At the heart of this site is an aspartate, an acidic side chain exposed on a helix, and the starting binder gathers several side chains around it. The target is a glutaredoxin-like domain from Microbacteriaceae, and the binder is a three-helix minibinder. Every structure and every binding outcome below is computed; none has been measured.

Target sequence: MTTLTLIGKPDCHLCDVASEIIDTVIAEMPDAAAENIEIVEASIQEDPALYDLWWEKIPVVLIDGELHAHWRLSADRLRSALEDAVVSDMKETR

Starting binder sequence: SSFKDLVEEGRREVRRLVRSGFTEEELARIVARRVVERSGMKVNPTRFTVLVRILRRAIRRLRAAQ

Backbone model:
Amino acid sequence: MTTLTLIGKPDCHLCDVASEIIDTVIAEMPDAAAENIEIVEASIQEDPALYDLWWEKIPVVLIDGELHAHWRLSADRLRSALEDAVVSDMKETR
Amino acid sequence: SSFKDLVEEGRREVRRLVRSGFTEEELARIVARRVVERSGMKVNPTRFTVLVRILRRAIRRLRAAQ
Repeated sequence: MTTLTLIGKPDCHLCDVASEIIDTVIAEMPDAAAENIEIVEASIQEDPALYDLWWEKIPVVLIDGELHAHWRLSADRLRSALEDAVVSDMKETR
Repeated sequence: SSFKDLVEEGRREVRRLVRSGFTEEELARIVARRVVERSGMKVNPTRFTVLVRILRRAIRRLRAAQ
């Protein structure tokens, strides 16, 4: 299972753009790959630790807990990273 | 018969129901379930989550434009 985490806040235009890119990329992936991805959202307004770490960098995308991108998200780079992470996670004990 | 077809049908349903008393989350889930059921497609949990997320944004945008 690959976990994609989007860290943002309400009323954040770049966060909405990032959300749309994420949904589009996953919608375009094959079912076999997509079903191994979990989407998690978090808000810096609801978590002081996330605020302290990320307030200048939102929207932040993590893949399996590691930083993939912040501020602006590339659909092509995201798709490649998710494909690689899904393959990598599938080779590990499930 | 495609996930894109489900999304398009969901957007049409949301537009018809945008002035309901449901929250964004409630309406998005109701419409998502309805369009999946009508289509007869098997939709994995990730696909369903994506559909709900797309519809929720659509509802928010429609309500903000009123």

The aspartate is the target's Asp23. Around it lie a helical surface (Ser19, Glu20, Ile26, Ala27), a loop (Met29, Pro30), a second helical stretch (Asp31, Ala34, Glu35) and strand residues Ile37, Ile39 and Glu41. The site is therefore acidic, with greasy patches between the charges.

The binder meets it mostly with helix 3. Val50, Arg53, Ile54 and Arg57 all touch Asp23, and both arginines form salt bridges with it. Nearer the start of the helix, Thr46 and Arg47 hydrogen-bond to target backbone. Phe3 on helix 1 rests against Ala27, and Asn44, in the loop before helix 3, lies against Glu35. This is the first working design.

### Step 1: R53Y

The change replaces Arg53, in the middle of helix 3, with tyrosine, and the variant is predicted to bind far more weakly. The working design stays as it was. Arg53 packs on the target's Asp23 and Ile39 and forms salt bridges with Asp23 and Glu41. The model finds no trustworthy placement for the variant, so its new contacts cannot be read. A likely reason is that tyrosine has no positive charge to offer the two acids.

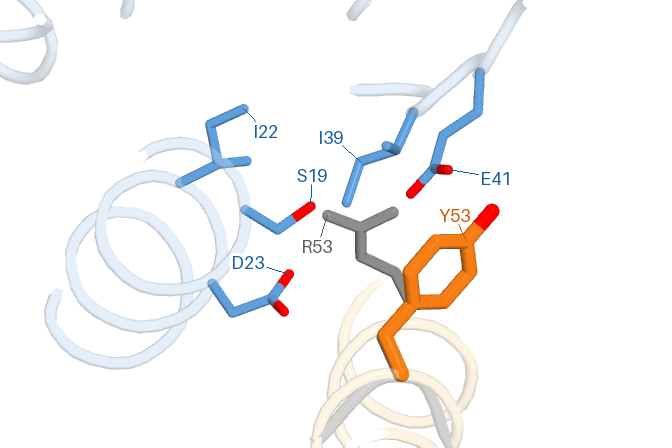
Close-up of R53Y, with the variant laid onto the earlier design's pose: old side chain gray, new one orange, and target residues, including Asp23, Ile39 and Glu41, blue. In every panel, a dashed line is a polar contact in that particular model; some don't hold up in repeat predictions, and the text doesn't count them.

### Step 2: R53S

Here the same arginine becomes serine, a change expected to hurt binding badly, so it is not kept. Serine is small and neutral. It probably cannot replace either the salt bridges to Asp23 and Glu41 or the reach across to Ile39. Again the predicted pose is too uncertain to show what the new side chain does.

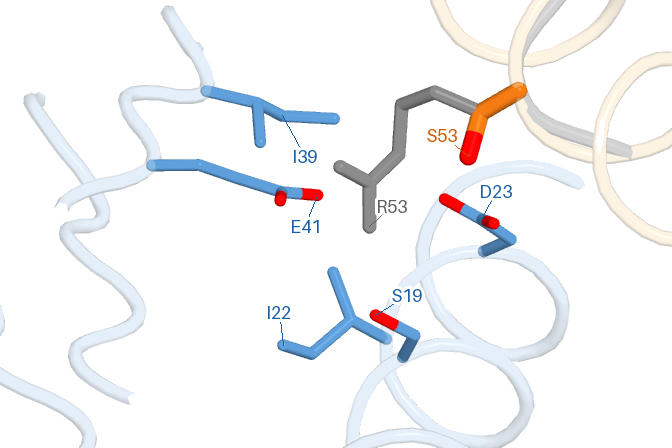
Close-up of R53S, with the variant laid onto the earlier design's pose, showing the target's Ser19, Asp23, Ile39 and Glu41.

### Step 3: R53V, R57S and R61Y

Three arginines on helix 3 change together, to valine, serine and tyrosine. The combination is predicted to destabilize the complex severely, and the working design is retained. Before the changes, Arg53 bridges Asp23 and Glu41, Arg57 packs on Ser19 and Glu20 while bridging Asp23, and Arg61 bridges Glu20. Removing three positive charges from an acidic site plausibly explains the loss, but the trial cannot divide the blame, and no reliable pose emerges.

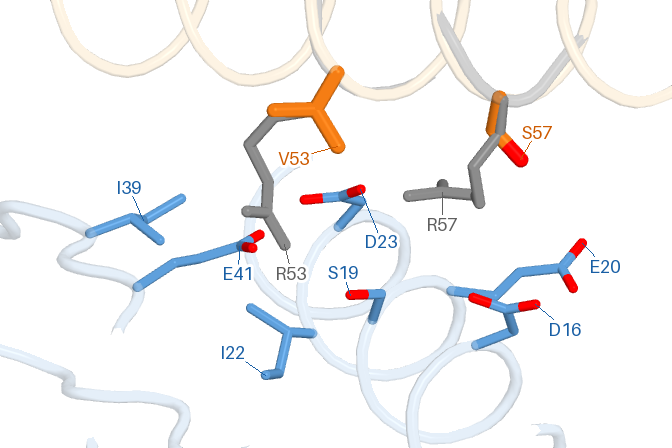
Close-up of R53V and R57S, with the variant laid onto the earlier design's pose, near the target's Glu20, Asp23, Ile39 and Glu41.

### Step 4: F3V, R57Y and R61A

This step trims Phe3 on helix 1 to valine and turns Arg57 and Arg61 into tyrosine and alanine. Together the changes are expected to weaken binding greatly, and none is carried forward. Phe3 had covered Ala27, while the arginines had paired with Asp23 and Glu20. The set gives up two positive charges and some greasy surface. Which loss matters most is unresolved, as is the variant's pose.

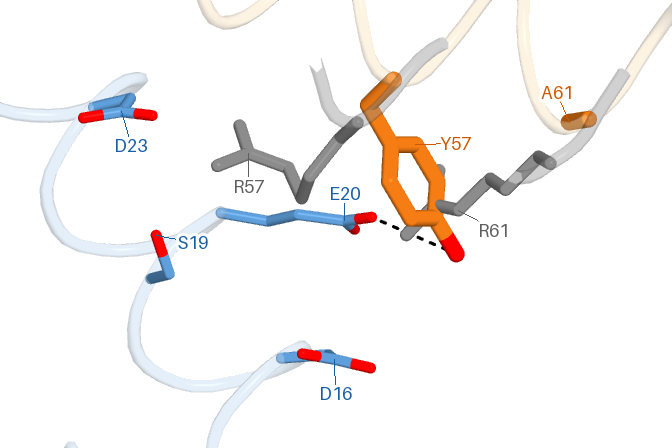
Close-up of R57Y and R61A, with the target's Asp16, Ser19, Glu20 and Asp23.

### Step 5: V50I

Val50, facing the target from helix 3, becomes isoleucine, and the complex is predicted to be less stable. The valine stays. Valine packs on Asp23 and Ile26; isoleucine keeps both contacts and adds Ile39. The contacts alone therefore do not explain the decline. One possibility is that the larger side chain fits less comfortably.

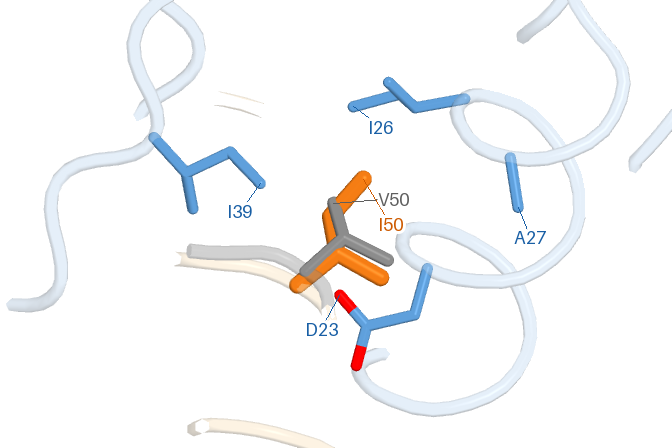
Close-up of V50I, showing the target's Asp23, Ile26, Ala27 and Ile39.

### Step 6: R61A

Arg61, toward the end of helix 3, is cut back to alanine on its own. Predicted binding is about the same, and the working design keeps its arginine. The salt bridge from Arg61 to Glu20 disappears, and alanine makes no lasting contact with the target. Arg57, however, now forms a salt bridge with Glu20, which may compensate for the loss.

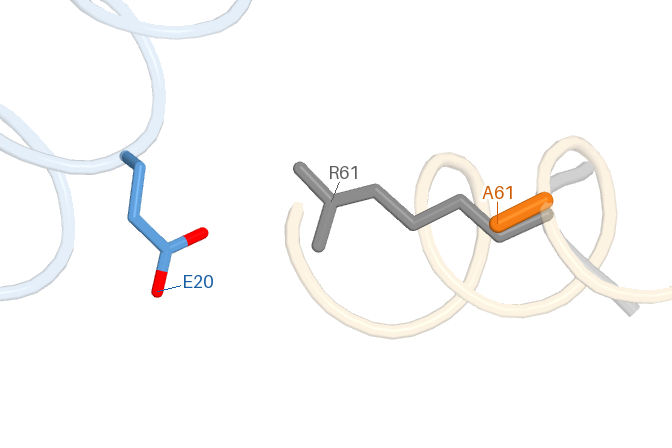
Close-up of R61A beside the target's Glu20.

### Step 7: R47D

Near the start of helix 3, Arg47 becomes aspartate, reversing its charge. This is predicted to weaken binding greatly, and the change is dropped. The arginine side chain hydrogen-bonds to the backbone of Ile26, Ala27 and Met29, packs on Ala27 and bridges Asp31. An aspartate would set negative against negative at Asp31, a probable cause of the loss, although the variant has no dependable pose.

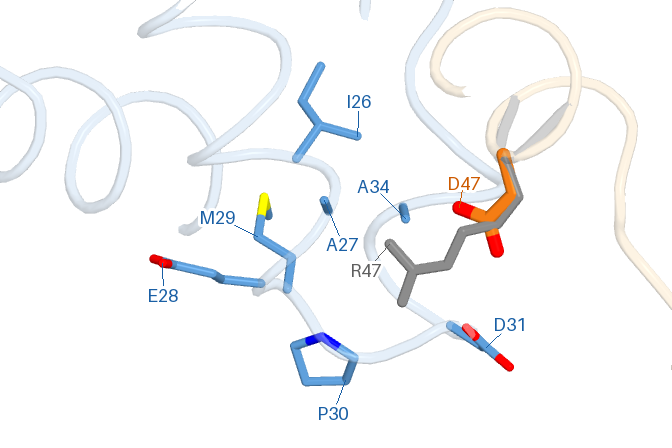
Close-up of R47D, with the variant laid onto the earlier design's pose, near the target's Ile26, Ala27, Met29 and Asp31.

### Step 8: F3Q, R47K and R53Y

Phe3 becomes glutamine, Arg47 lysine and Arg53 tyrosine. The trio is expected to hurt binding severely, leaving the working design in place. R53Y is already predicted to be very damaging alone, and may account for much of this result. The separate effects of F3Q, which swaps a greasy ring for a polar chain, and R47K, which keeps the charge, remain unknown. The model gives no firm pose here either.

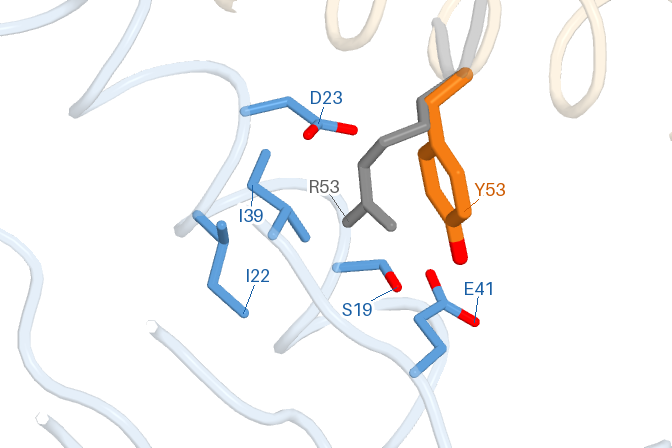
Close-up of R53Y from this combination, with the variant laid onto the earlier design's pose, near the target's Asp23, Ile39 and Glu41.

### Step 9: N44P

In the loop before helix 3, Asn44 becomes proline, and predicted binding weakens. Asparagine is kept. Both side chains pack on Glu35, so the listed contact does not account for the difference. Proline's rigidity may suit this loop poorly, but that is only an inference.

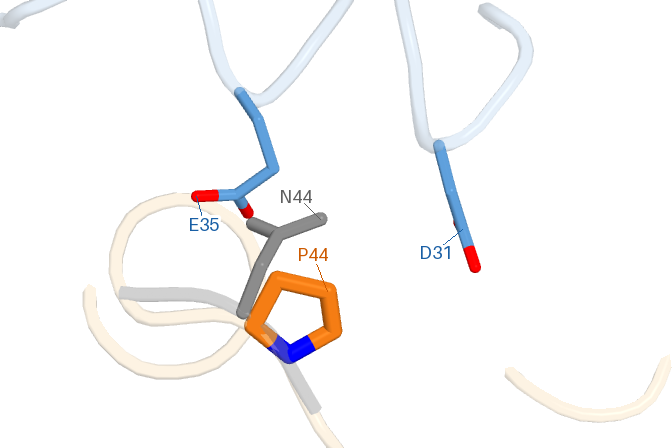
Close-up of N44P, with the target's Asp31 and Glu35.

### Step 10: V50T

Val50 is changed again, this time to threonine, and the variant is predicted to bind more weakly. Valine remains in the working design. Threonine makes only slight contact with Asp23 and Ile26, and Thr46 loses its contacts with Ala34 and Ile37. Arg47 gains packing on Asp31 and Ala34, and Arg53 gains a hydrogen bond to Ser19, apparently without making up the difference. Threonine's polar group is probably a poorer match for Ile26 than valine's wholly greasy surface.

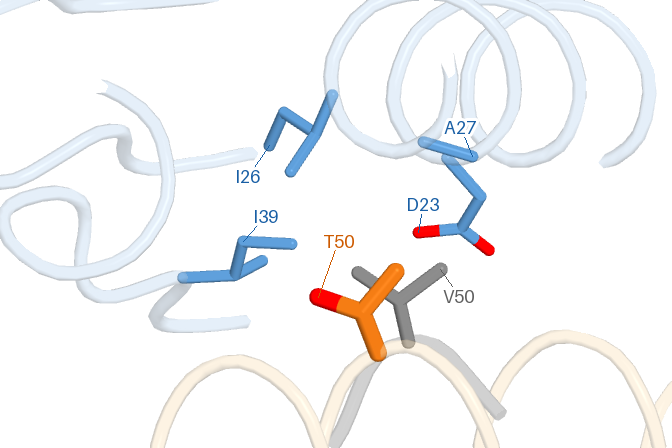
Close-up of V50T, showing the target's Asp23, Ile26, Ala27 and Ile39.

### Step 11: R57S

Arg57 alone becomes serine, and the complex is predicted to be far less stable; the arginine is retained. Its packing on Ser19 and Glu20 and its salt bridge with Asp23 all vanish, with no lasting contact from serine in their place. Arg53 gains a hydrogen bond to Ser19, but Thr46 loses one to the backbone of Ala34 and Arg47 no longer packs on Ala27. Serine is probably too short, and lacks the charge, to do arginine's work.

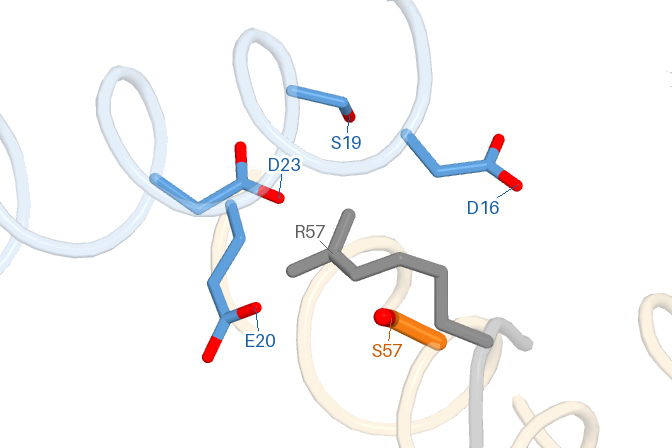
Close-up of R57S, with the target's Asp16, Ser19, Glu20 and Asp23.

### Step 12: R57K

Lysine now takes the place of Arg57, preserving the positive charge. Even so, the change is expected to weaken binding greatly and is not adopted. Lysine keeps the salt bridge with Asp23 and the packing on Glu20, and hydrogen-bonds to both the side chain and the backbone of Ser19. Elsewhere, Arg47 loses its packing on Ala27 and Arg60 its salt bridge with Asp16. The local contacts do not explain so large a drop; charge alone is evidently not enough in the model.

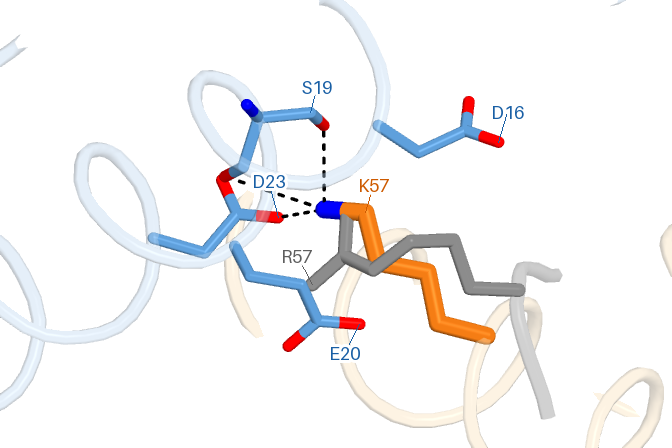
Close-up of R57K, with the target's Asp16, Ser19, Glu20 and Asp23.

### Step 13: N44V

Asn44 becomes valine, with almost no predicted effect on binding, and the working design is left alone. Valine still packs on Glu35, and Arg56 gains a salt bridge with Glu41. The retained packing is consistent with the near-even result, though the extra salt bridge brings no clear benefit.

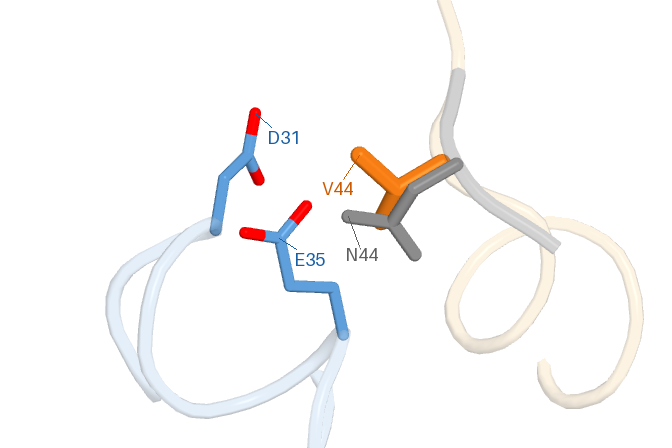
Close-up of N44V, with the target's Asp31 and Glu35.

### Step 14: T49L

Thr49, on helix 3, becomes leucine, and this variant is predicted to bind more tightly. It becomes the new working design. Neither side chain makes a lasting contact with the target, so direct contact does not explain the gain. The binder does shift: Thr46 now packs on Glu38 and Ile39 instead of Ala34 and loses its hydrogen bond to the Ala34 backbone, Arg47 packs on Ala34, and Asn44 leaves Glu35. How leucine brings this about is unclear.

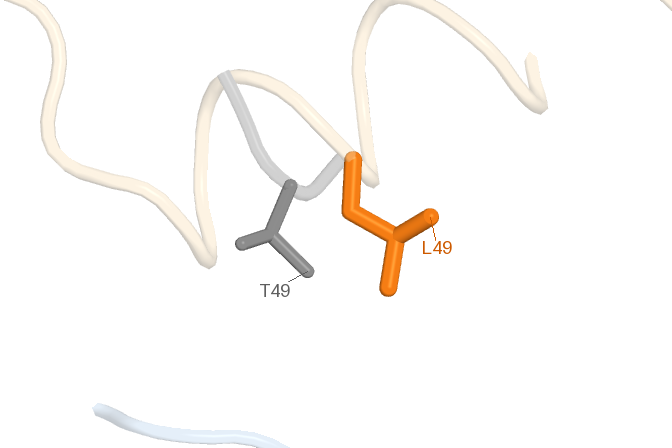
Close-up of T49L, with no target residue close enough to be drawn.

### Step 15: R57H

In the T49L background, Arg57 becomes histidine, which is predicted to destabilize the complex severely. The working design keeps Arg57, which there hydrogen-bonds to Ser19, packs on Glu20 and bridges Asp23. Histidine is shorter and often uncharged, so it is probably a weak substitute beside these acids. Its own contacts cannot be judged, because the predicted pose is unreliable.

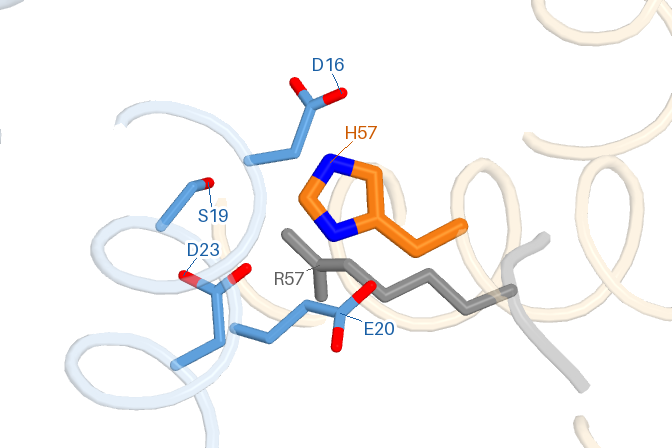
Close-up of R57H, with the target's Asp16, Ser19, Glu20 and Asp23.

### Step 16: R47H

Arg47 becomes histidine, and the change is predicted to stabilize the complex. It is carried forward together with T49L. Arginine had packed on Asp31 and Ala34 and bridged Asp31. Histidine hydrogen-bonds to Asp31 and to the backbone of Ile26 and Met29, and packs on Ile26 and Ala34. The pose shifts too: Asn44 reaches Asp31 and Glu35, and Thr46 regains the Ala34 backbone while leaving Glu38 and Ile39. Histidine's mix of polar and aromatic character may suit this mixed surface.

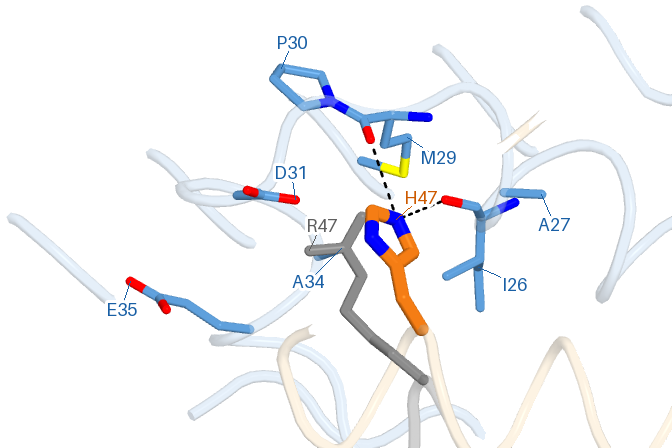
Close-up of R47H, showing the target's Ile26, Met29, Asp31 and Ala34.

### Step 17: F22Y, R33E and N44S

Phe22, in a loop, becomes tyrosine; Arg33, on helix 2, becomes glutamate; and Asn44 becomes serine. The set is expected to help binding, and all three changes join the working design. Positions 22 and 33 make no lasting target contact before or after. Ser44 keeps the hydrogen bond to Asp31 and the packing on Glu35, and adds a hydrogen bond from its own backbone to Asp31. His47 also packs on Asp31, while Arg53 and Arg57 hydrogen-bond to Ser19. Arg60, by contrast, loses its salt bridge with Asp16. Serine's small polar side chain seems compatible with this spot, but the gain cannot be assigned to any one change.

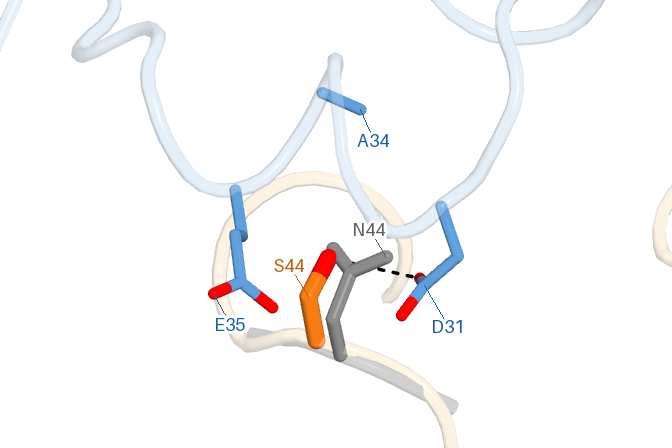
Close-up of N44S, with the target's Asp31, Ala34 and Glu35.

### The final design

The last working design is the best overall. It carries F22Y, R33E, N44S, R47H and T49L, and is predicted to bind far more tightly than the starting binder, with a confidently modelled interface.

Final binder sequence: SSFKDLVEEGRREVRRLVRSGYTEEELARIVAERVVERSGMKVSPTHFLVLVRILRRAIRRLRAAQ

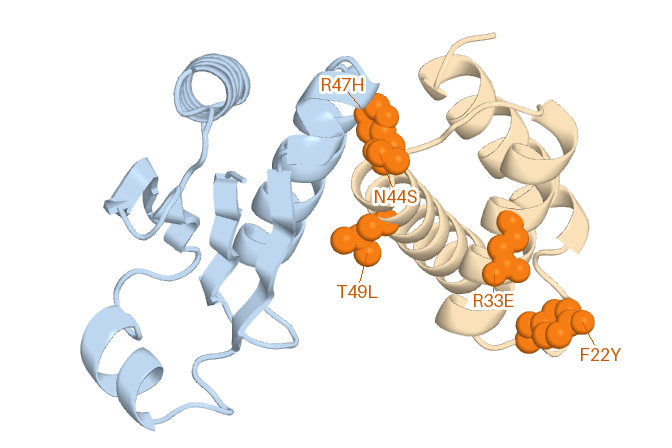
The whole final complex, target pale blue and binder pale orange, with the side chains that differ from the start shown as orange spheres.

### What this target wants from a binder

The predictions favor a helix that brings positive charge to the acidic patch around Asp23. Arginine at position 53 serves Asp23 and Glu41, and no neutral replacement tried there holds up. Position 57 is stricter: serine, histidine and even lysine are each predicted to be much worse than arginine. Arg61 matters less, since alanine alone costs almost nothing.

Between the charges, position 50 favors valine; both a bulkier and a more polar replacement are predicted to weaken binding. Position 47 should offer hydrogen bonds to Asp31 and the nearby backbone. Histidine does this well in the T49L background, while aspartate is best avoided. At position 44, valine is tolerated, proline is disfavored, and serine appears only within a helpful group.

Leucine at 49 is favored, although its benefit was not explained by contacts when it was introduced; in the final model it packs on Ile39. Phe3, which covers Ala27, was changed only alongside other residues, so its own importance remains open. Thr46 and Ile54 also touch the target, but neither was varied.